Changing the side chains of a minibinder against an oxidoreductase

The target is an oxidoreductase from Actinomycetes.

Target sequence: MSLPAALSARTLDTLTSALGMTVADDVPLTSTMSPEPVGRLRVLRGGPIDKIVTVDLVVPPIGLDSHMIFAFTGKDSAVPHFTLDSVYGGDYFAMHLDLIPRADLAVNLGYLDACYLPLTPLLDAAWQIDGVSAAAIGPRQRALMSPWMVVCRATEPAFEKLGDTVAAYLEHWLSLVDKGVPTPEADLAARDSANRANLFSPEVDPVWNQVTRLLGAEQSERVRGELRA

Starting binder sequence: SDDEEELEELLEELKSPFVHWFNYHDEEAYEEAREIYRELIRVLRRAGSDSDEILEIVELLEALFNLLIDDDETFEELMASR

Backbone model:
Amino acid sequence: MSLPAALSARTLDTLTSALGMTVADDVPLTSTMSPEPVGRLRVLRGGPIDKIVTVDLVVPPIGLDSHMIFAFTGKDSAVPHFTLDSVYGGDYFAMHLDLIPRADLAVNLGYLDACYLPLTPLLDAAWQIDGVSAAAIGPRQRALMSPWMVVCRATEPAFEKLGDTVAAYLEHWLSLVDKGVPTPEADLAARDSANRANLFSPEVDPVWNQVTRLLGAEQSERVRGELRA
Amino acid sequence: SDDEEELEELLEELKSPFVHWFNYHDEEAYEEAREIYRELIRVLRRAGSDSDEILEIVELLEALFNLLIDDDETFEELMASR
Repeated sequence: MSLPAALSARTLDTLTSALGMTVADDVPLTSTMSPEPVGRLRVLRGGPIDKIVTVDLVVPPIGLDSHMIFAFTGKDSAVPHFTLDSVYGGDYFAMHLDLIPRADLAVNLGYLDACYLPLTPLLDAAWQIDGVSAAAIGPRQRALMSPWMVVCRATEPAFEKLGDTVAAYLEHWLSLVDKGVPTPEADLAARDSANRANLFSPEVDPVWNQVTRLLGAEQSERVRGELRA
Repeated sequence: SDDEEELEELLEELKSPFVHWFNYHDEEAYEEAREIYRELIRVLRRAGSDSDEILEIVELLEALFNLLIDDDETFEELMASR
């Protein structure tokens, strides 16, 4: 099991145990590239949030090893979504870790303080890890995520240390799910719908073009559909 | 065989630039992946289709064609000696 796969599995186990959530759908993803499935789409339900969606893409002959978790809060919840996405890039690891805001932070400072300021020392500590460096991210994607996003490249030892950062972000997020957050000024359901329609589109994240080429349009749309809704 | 070993080495070399392009749209990685892909094709033409291992590599490269090659050429044309 690769380090990204292990981190994703540990993180999912923590999520499901803490939230009492179980697998509702478990769908193999296929490609003409392989006679065996190249990935897996899972949807978990049954807890205090809307759902968890996981997407794994593992194609050993070409080195693809990608593991995505999105924990989506309900349409009427102001608690941010949780996301962890990690990959092995053949010579370095990469990670995207964030809490995706449900409301505009600039006009909701109480919400910003409760949800995000506690992440500041964790983010600062992550950048101090020897072997962590900045990763490129498209400006649209950066604008739709939070300023507390961990978006980095890592050496193997650094990636292992980043596991503590992931655990700390998750612990904070679980406390928000449990306690709730200050009520922001926002149409929560409409904003979330619009945000996710863009966030999981190729116009914002070009990886969806490559996913479509790998899986075909039908399977790619099925994955994106779970992420948008 | 020596051709099979060369193909395996080139496939291993392809992984890093392919993944950098697939996940991050790294243009330098894209060009490197294309160069390695074309070298794989040259070795396949030389080796011919004489083992199950080579046939599996041909199938993989056909699947990768639409990801890596944006020329007017088809996979069948690329595999034919021109």

All structures and binding effects described here are computed predictions, and none has been measured.

The first variant carries Ser16Lys and Ser81Ala. Against the starting binder, our parent sequence, its predicted binding is about equivalent. In the binder's first helix, Ser16 hydrogen-bonds to the backbone of target Gly89, whereas lysine rests against target Asp91, perhaps an even trade. Position 81 has no lasting target contact in either form. The parent sequence stays.

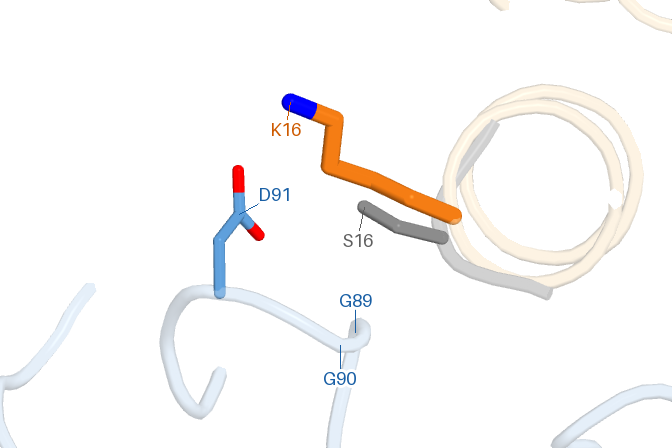
Ser16Lys, with the old side chain in gray, the new one in orange, and target Gly89, Gly90 and Asp91 in blue. Throughout, dashed lines are the polar contacts of just the one model drawn; only those that persist from model to model count as bonds in the text.

The variant with Phe22Lys and Asn23Gln is predicted to bind far worse than the parent sequence. Binder Phe22 nestles among target Leu64, Val207, Gln210, Val211 and Leu214, while its neighbor Asn23 only grazes the target. The variant cannot be placed reliably, but a charge in that largely hydrophobic pocket is a plausible cause. Both substitutions are dropped.

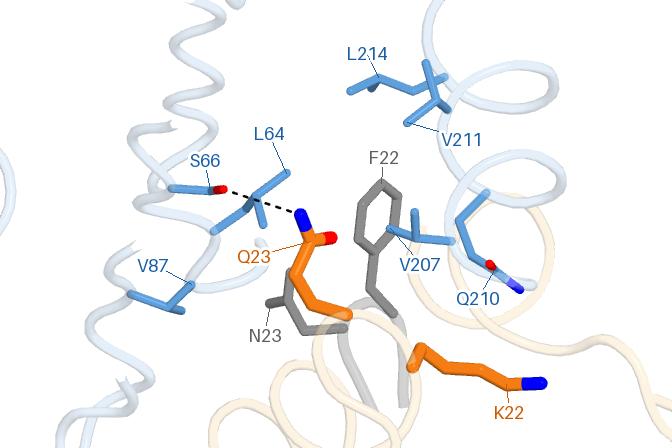
Phe22Lys and Asn23Gln near target Leu64, Val87, Val207 and Leu214.

If we introduce Lys15Ala and Ser16Lys, we see looser predicted binding. Binder Lys15 lies along target Ile62 and Gly63, which alanine hardly reaches, while Lys16 forms a salt bridge with target Asp91. Since Ser16Lys was tolerated earlier, shortening side chain 15 is the likelier cost. The parent sequence is unchanged.

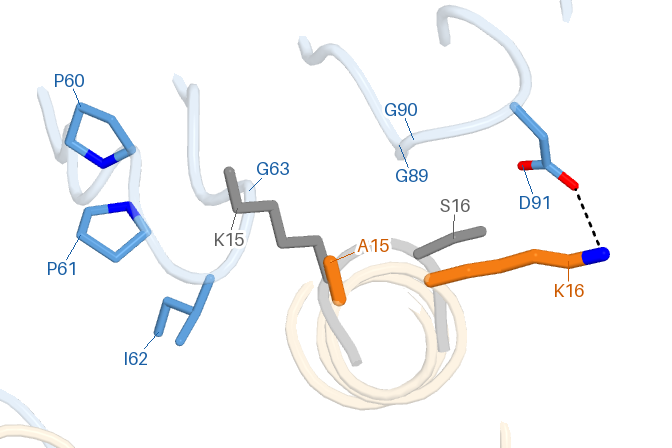
Lys15Ala and Ser16Lys beside target residues Pro60 to Gly63 and Gly89 to Asp91.

The binder is next altered by Ser16Arg and Phe22Ile, and its modelled grip loosens. Arg16 gives up the hydrogen bond to target Gly89 and merely brushes target Asp91. Ile22 touches target Ile62 and Gln210 but loses the pocket's valines and leucines, and the binder shifts. Isoleucine is hydrophobic, yet may be too short to replace the ring. Neither substitution is kept.

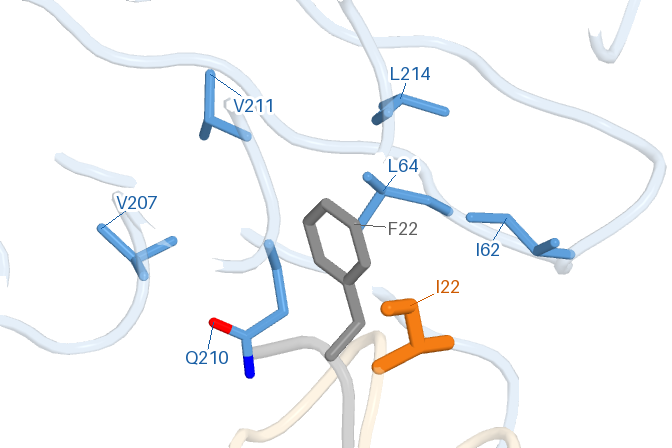
Phe22Ile among target Ile62, Leu64, Val207, Gln210, Val211 and Leu214.

The variant pairing Ser16Lys with Leu67Ile behaves as an improved binder in the prediction. In the binder's third helix, Ile67 retains leucine's contacts with target Met33 and Arg213, adds target Leu214, and makes a backbone hydrogen bond to Arg213. Binder Lys16 again meets target Asp91. Because Ser16Lys brought no evident gain before, isoleucine's different branching probably helps here. This variant becomes the parent sequence.

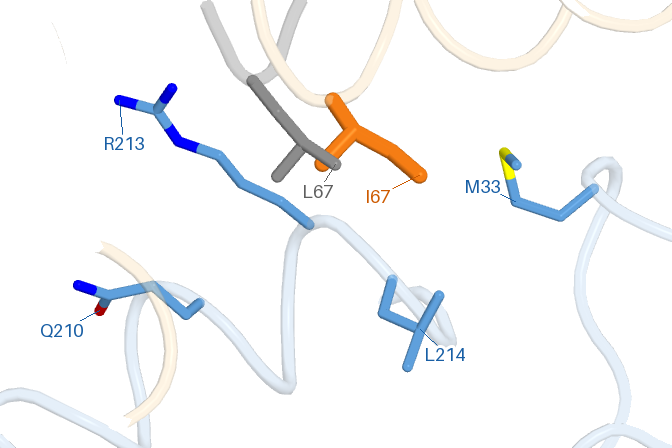
Leu67Ile with target Met33, Gln210, Arg213 and Leu214.

As for Phe18Tyr with Leu64Phe, this binder is expected to hold the target far more loosely. Binder position 18 touches target Ile62 with either ring. Binder position 64 also keeps that contact but exchanges target Met33 for Val59, and binder Ile67 loses Met33 too. The larger residue may disturb the seating of the third helix, though tyrosine's hydroxyl could also contribute. The variant is set aside.

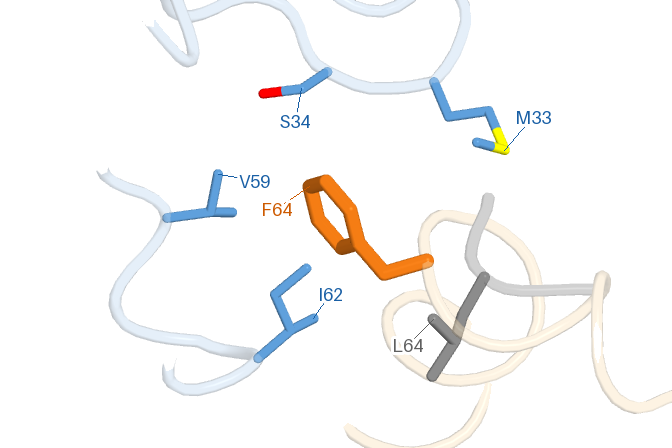
Binder substitution Leu64Phe near target Met33, Ser34, Val59 and Ile62.

Another variant combines Leu60Trp, Leu64Ile, Leu68Gln and Asp70Glu. Against the parent sequence, computed binding is far worse. Binder Leu60 touches target Pro61, whereas tryptophan spreads across a patch including target Met33, Val38 and Val59. Binder position 64 moves from target Met33 and Ile62 to Arg213 and Leu214. Neither Gln68 nor Glu70 holds a contact, so Asp70's salt bridge to target Arg213 is gone. New contacts need not mean a better fit, and the parent sequence stays.

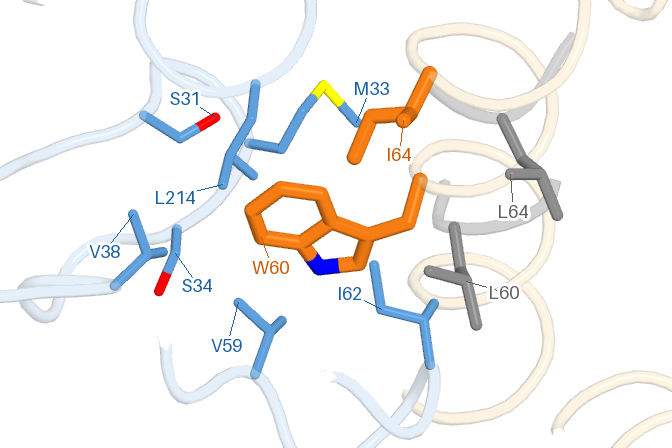
Leu60Trp and Leu64Ile, with the old binder overlaid on the new pose, near target Met33, Val38, Val59, Ile62 and Leu214.

The His20Asn and Phe22Ser variant is predicted to bind far worse, and it has no dependable bound arrangement. In the parent sequence, His20 hydrogen-bonds to target Asp91 and the Gly89 backbone, and Phe22 fills its pocket. A small, polar serine would presumably leave that pocket empty, although the two effects cannot be separated. Neither substitution goes forward.

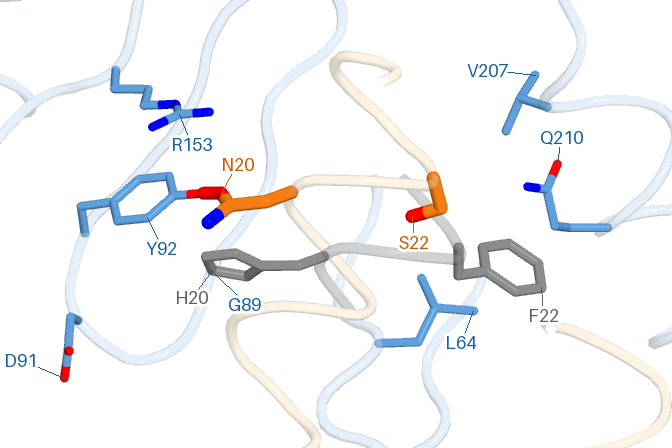
His20Asn and Phe22Ser with target Leu64, Gly89, Asp91, Val207 and Gln210.

If we introduce Asn23Ser and Leu64Lys, predicted binding becomes much looser. Binder Asn23 ordinarily rests on target Val87, and binder Leu64 on target Met33 and Ile62. The variant's placement is too uncertain to read new contacts, but lysine's charge would probably suit those nonpolar neighbors poorly. We keep the parent sequence.

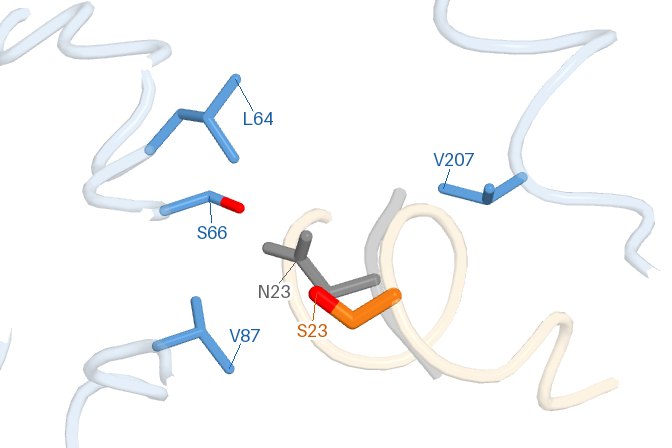
Asn23Ser beside target Leu64, Ser66, Val87 and Val207.

The binder is now altered by His20Arg, Trp21Phe, Glu59Arg and Leu60Ile, and its modelled grip tightens. Arg20 forms a salt bridge with target Asp91, where histidine made a hydrogen bond. Phe21 stays against target Gln210 but gives up tryptophan's contact with target Arg213. Arg59 reaches target Thr32 and Met33, which glutamate did not, and Ile60 keeps target Pro61. Charge pairing and added reach may both help, but no substitution is tested alone. All four enter the parent sequence.

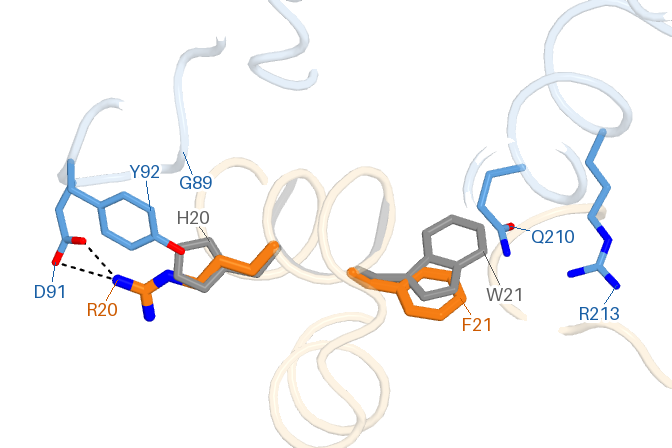
His20Arg and Trp21Phe with target Gly89, Asp91, Tyr92, Gln210 and Arg213.

The variant carrying Phe18Lys, Arg20Asp, Phe22Gln and Asn66Gln behaves as a severely compromised binder in the prediction, with no trustworthy placement. It removes the binder's rings from target Ile62 and the hydrophobic pocket, and puts a negative charge where Arg20 paired with target Asp91. Any of these could be costly, whereas binder Asn66 only skimmed target Arg213. None is retained.

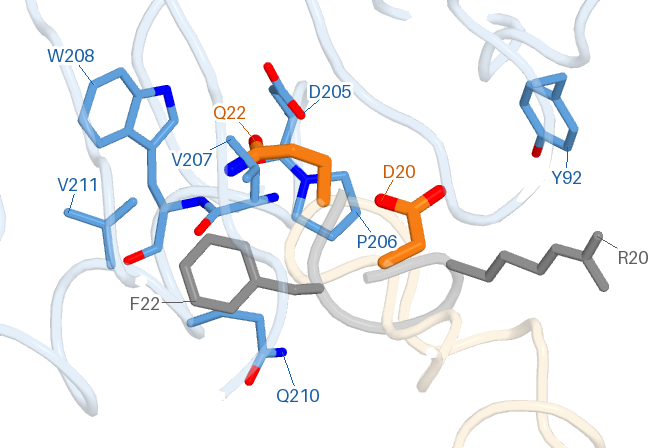
Phe22Gln and Arg20Asp, overlaid on the earlier design's pose, near target Tyr92, Val207, Gln210 and Val211.

Turning to Lys15Leu with Phe21Met, we find far looser predicted binding, again without a reliable complex. In the parent sequence, Lys15 hydrogen-bonds to the backbone of target Pro60 and lies along Pro61, Ile62 and Gly63. A leucine side chain cannot donate that bond, and flexible Met21 may cover target Gln210 less well than a ring does. The parent sequence stands.

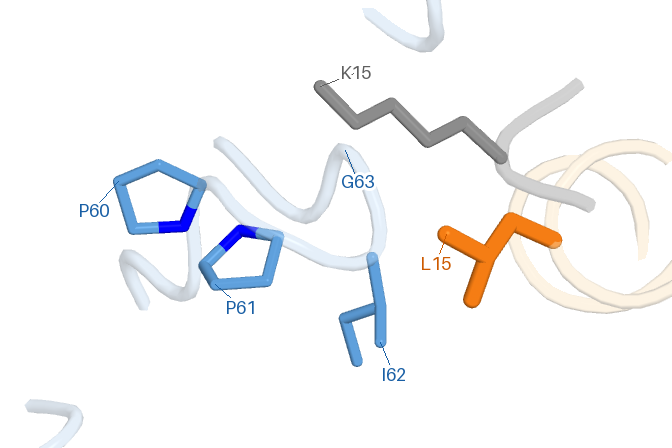
Lys15Leu beside target Pro60, Pro61, Ile62 and Gly63.

The next variant carries Tyr24Phe and Phe65His. Against the parent sequence, computed binding is better. Binder Tyr24 makes only glancing contact with target Val87, Tyr92 and Ala94 in the parent, whereas phenylalanine settles against them and Gly89. Losing the hydroxyl may let the ring sit closer. Binder position 65 has no lasting contact either way, though an indirect effect remains possible. Both substitutions are carried forward.

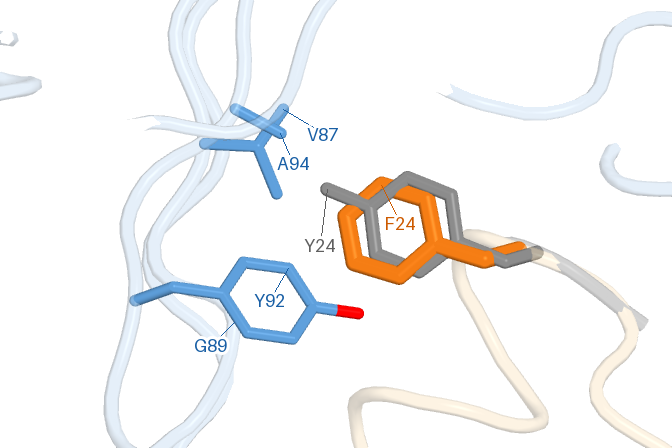
Tyr24Phe with target Val87, Gly89, Tyr92 and Ala94.

The Glu31Lys and Asp50Glu variant is predicted to bind about as well as the parent sequence. These positions, in the binder's second helix and a loop, do not engage the target before or after, which probably explains why even a charge reversal matters little. Neither is adopted.

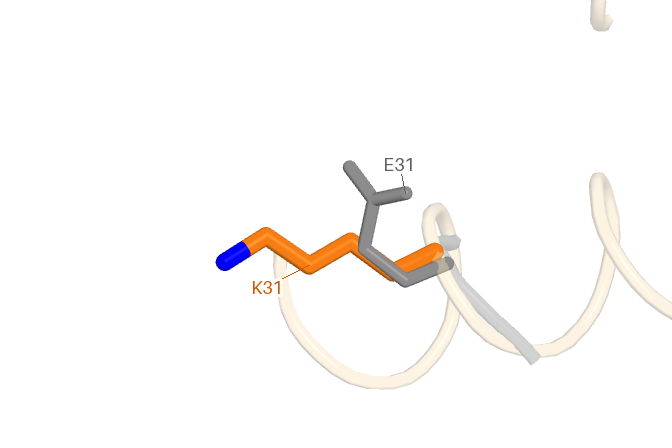
Glu31Lys, with no target residue close enough to be drawn.

If we introduce Phe22Leu, Ile60Gln, Ile67Val and Asp70Leu, we see far looser predicted binding. The binder shifts, and Leu22 retains only target Gln210 from the pocket. Gln60 scarcely reaches target Pro61, and Leu70 loses the salt bridge to target Arg213, although Val67 still touches target Leu214. The result fits a need for the ring at binder position 22, but the other losses may share the blame. The variant is discarded.

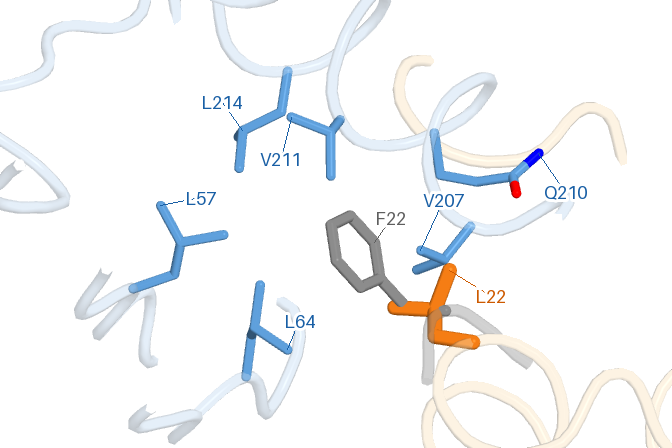
Phe22Leu among target Leu57, Leu64, Val207, Gln210, Val211 and Leu214.

The binder is altered by His25Asp and Ala63Gly, and its modelled grip stays about as it was. In the loop after the first helix, Asp25 keeps histidine's contact with target Pro206 but loses Val207. Gly63 lacks the methyl group that rested on target Met33. These contacts appear to contribute little, and the parent sequence is retained.

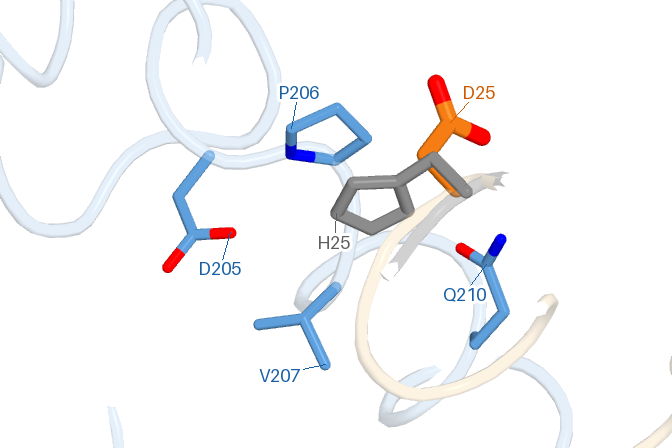
His25Asp near target Asp205, Pro206, Val207 and Gln210.

The best design overall carries Ser16Lys, His20Arg, Trp21Phe, Tyr24Phe, Glu59Arg, Leu60Ile, Phe65His and Leu67Ile. It is predicted to bind far better than the starting binder, and its interface is modelled with confidence.

Final binder sequence: SDDEEELEELLEELKKPFVRFFNFHDEEAYEEAREIYRELIRVLRRAGSDSDEILEIVRILEALHNILIDDDETFEELMASR

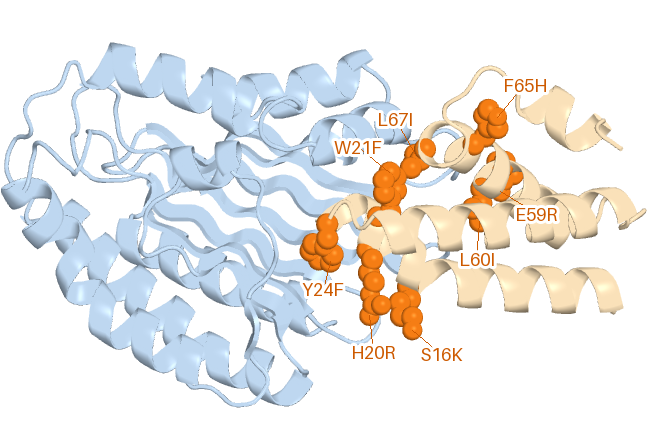
The final complex, with the target pale blue, the binder pale orange, and side chains that differ from the start as orange spheres.

The predictions favor a first helix anchored by binder Phe22 in the pocket of target Leu57, Leu64, Val207, Gln210, Val211 and Leu214. Every variant replacing it fares worse, though each has other substitutions too. Around it, binder Phe18 covers target Ile62, Phe21 covers target Gln210, and Phe24 fits the patch around target Val87 and Tyr92. Long, positive side chains suit the nearby target loops, with binder Lys15 reaching the backbone of target Pro60, and binder Lys16 and Arg20 pairing with target Asp91.

On the third helix, the predictions favor medium-sized aliphatic residues: Ile60 against target Pro61, binder Leu64 against target Met33 and Ile62, and Ile67 against target Arg213 and Leu214. Just beyond, binder Asp70 offers Arg213 an opposite charge. Judging from combined substitutions, the changes to avoid in the binder are a nonaromatic residue at 22, bulky rings at 60 or 64, charges facing hydrophobic patches, an acid at 20, and the loss of Lys15 or Asp70.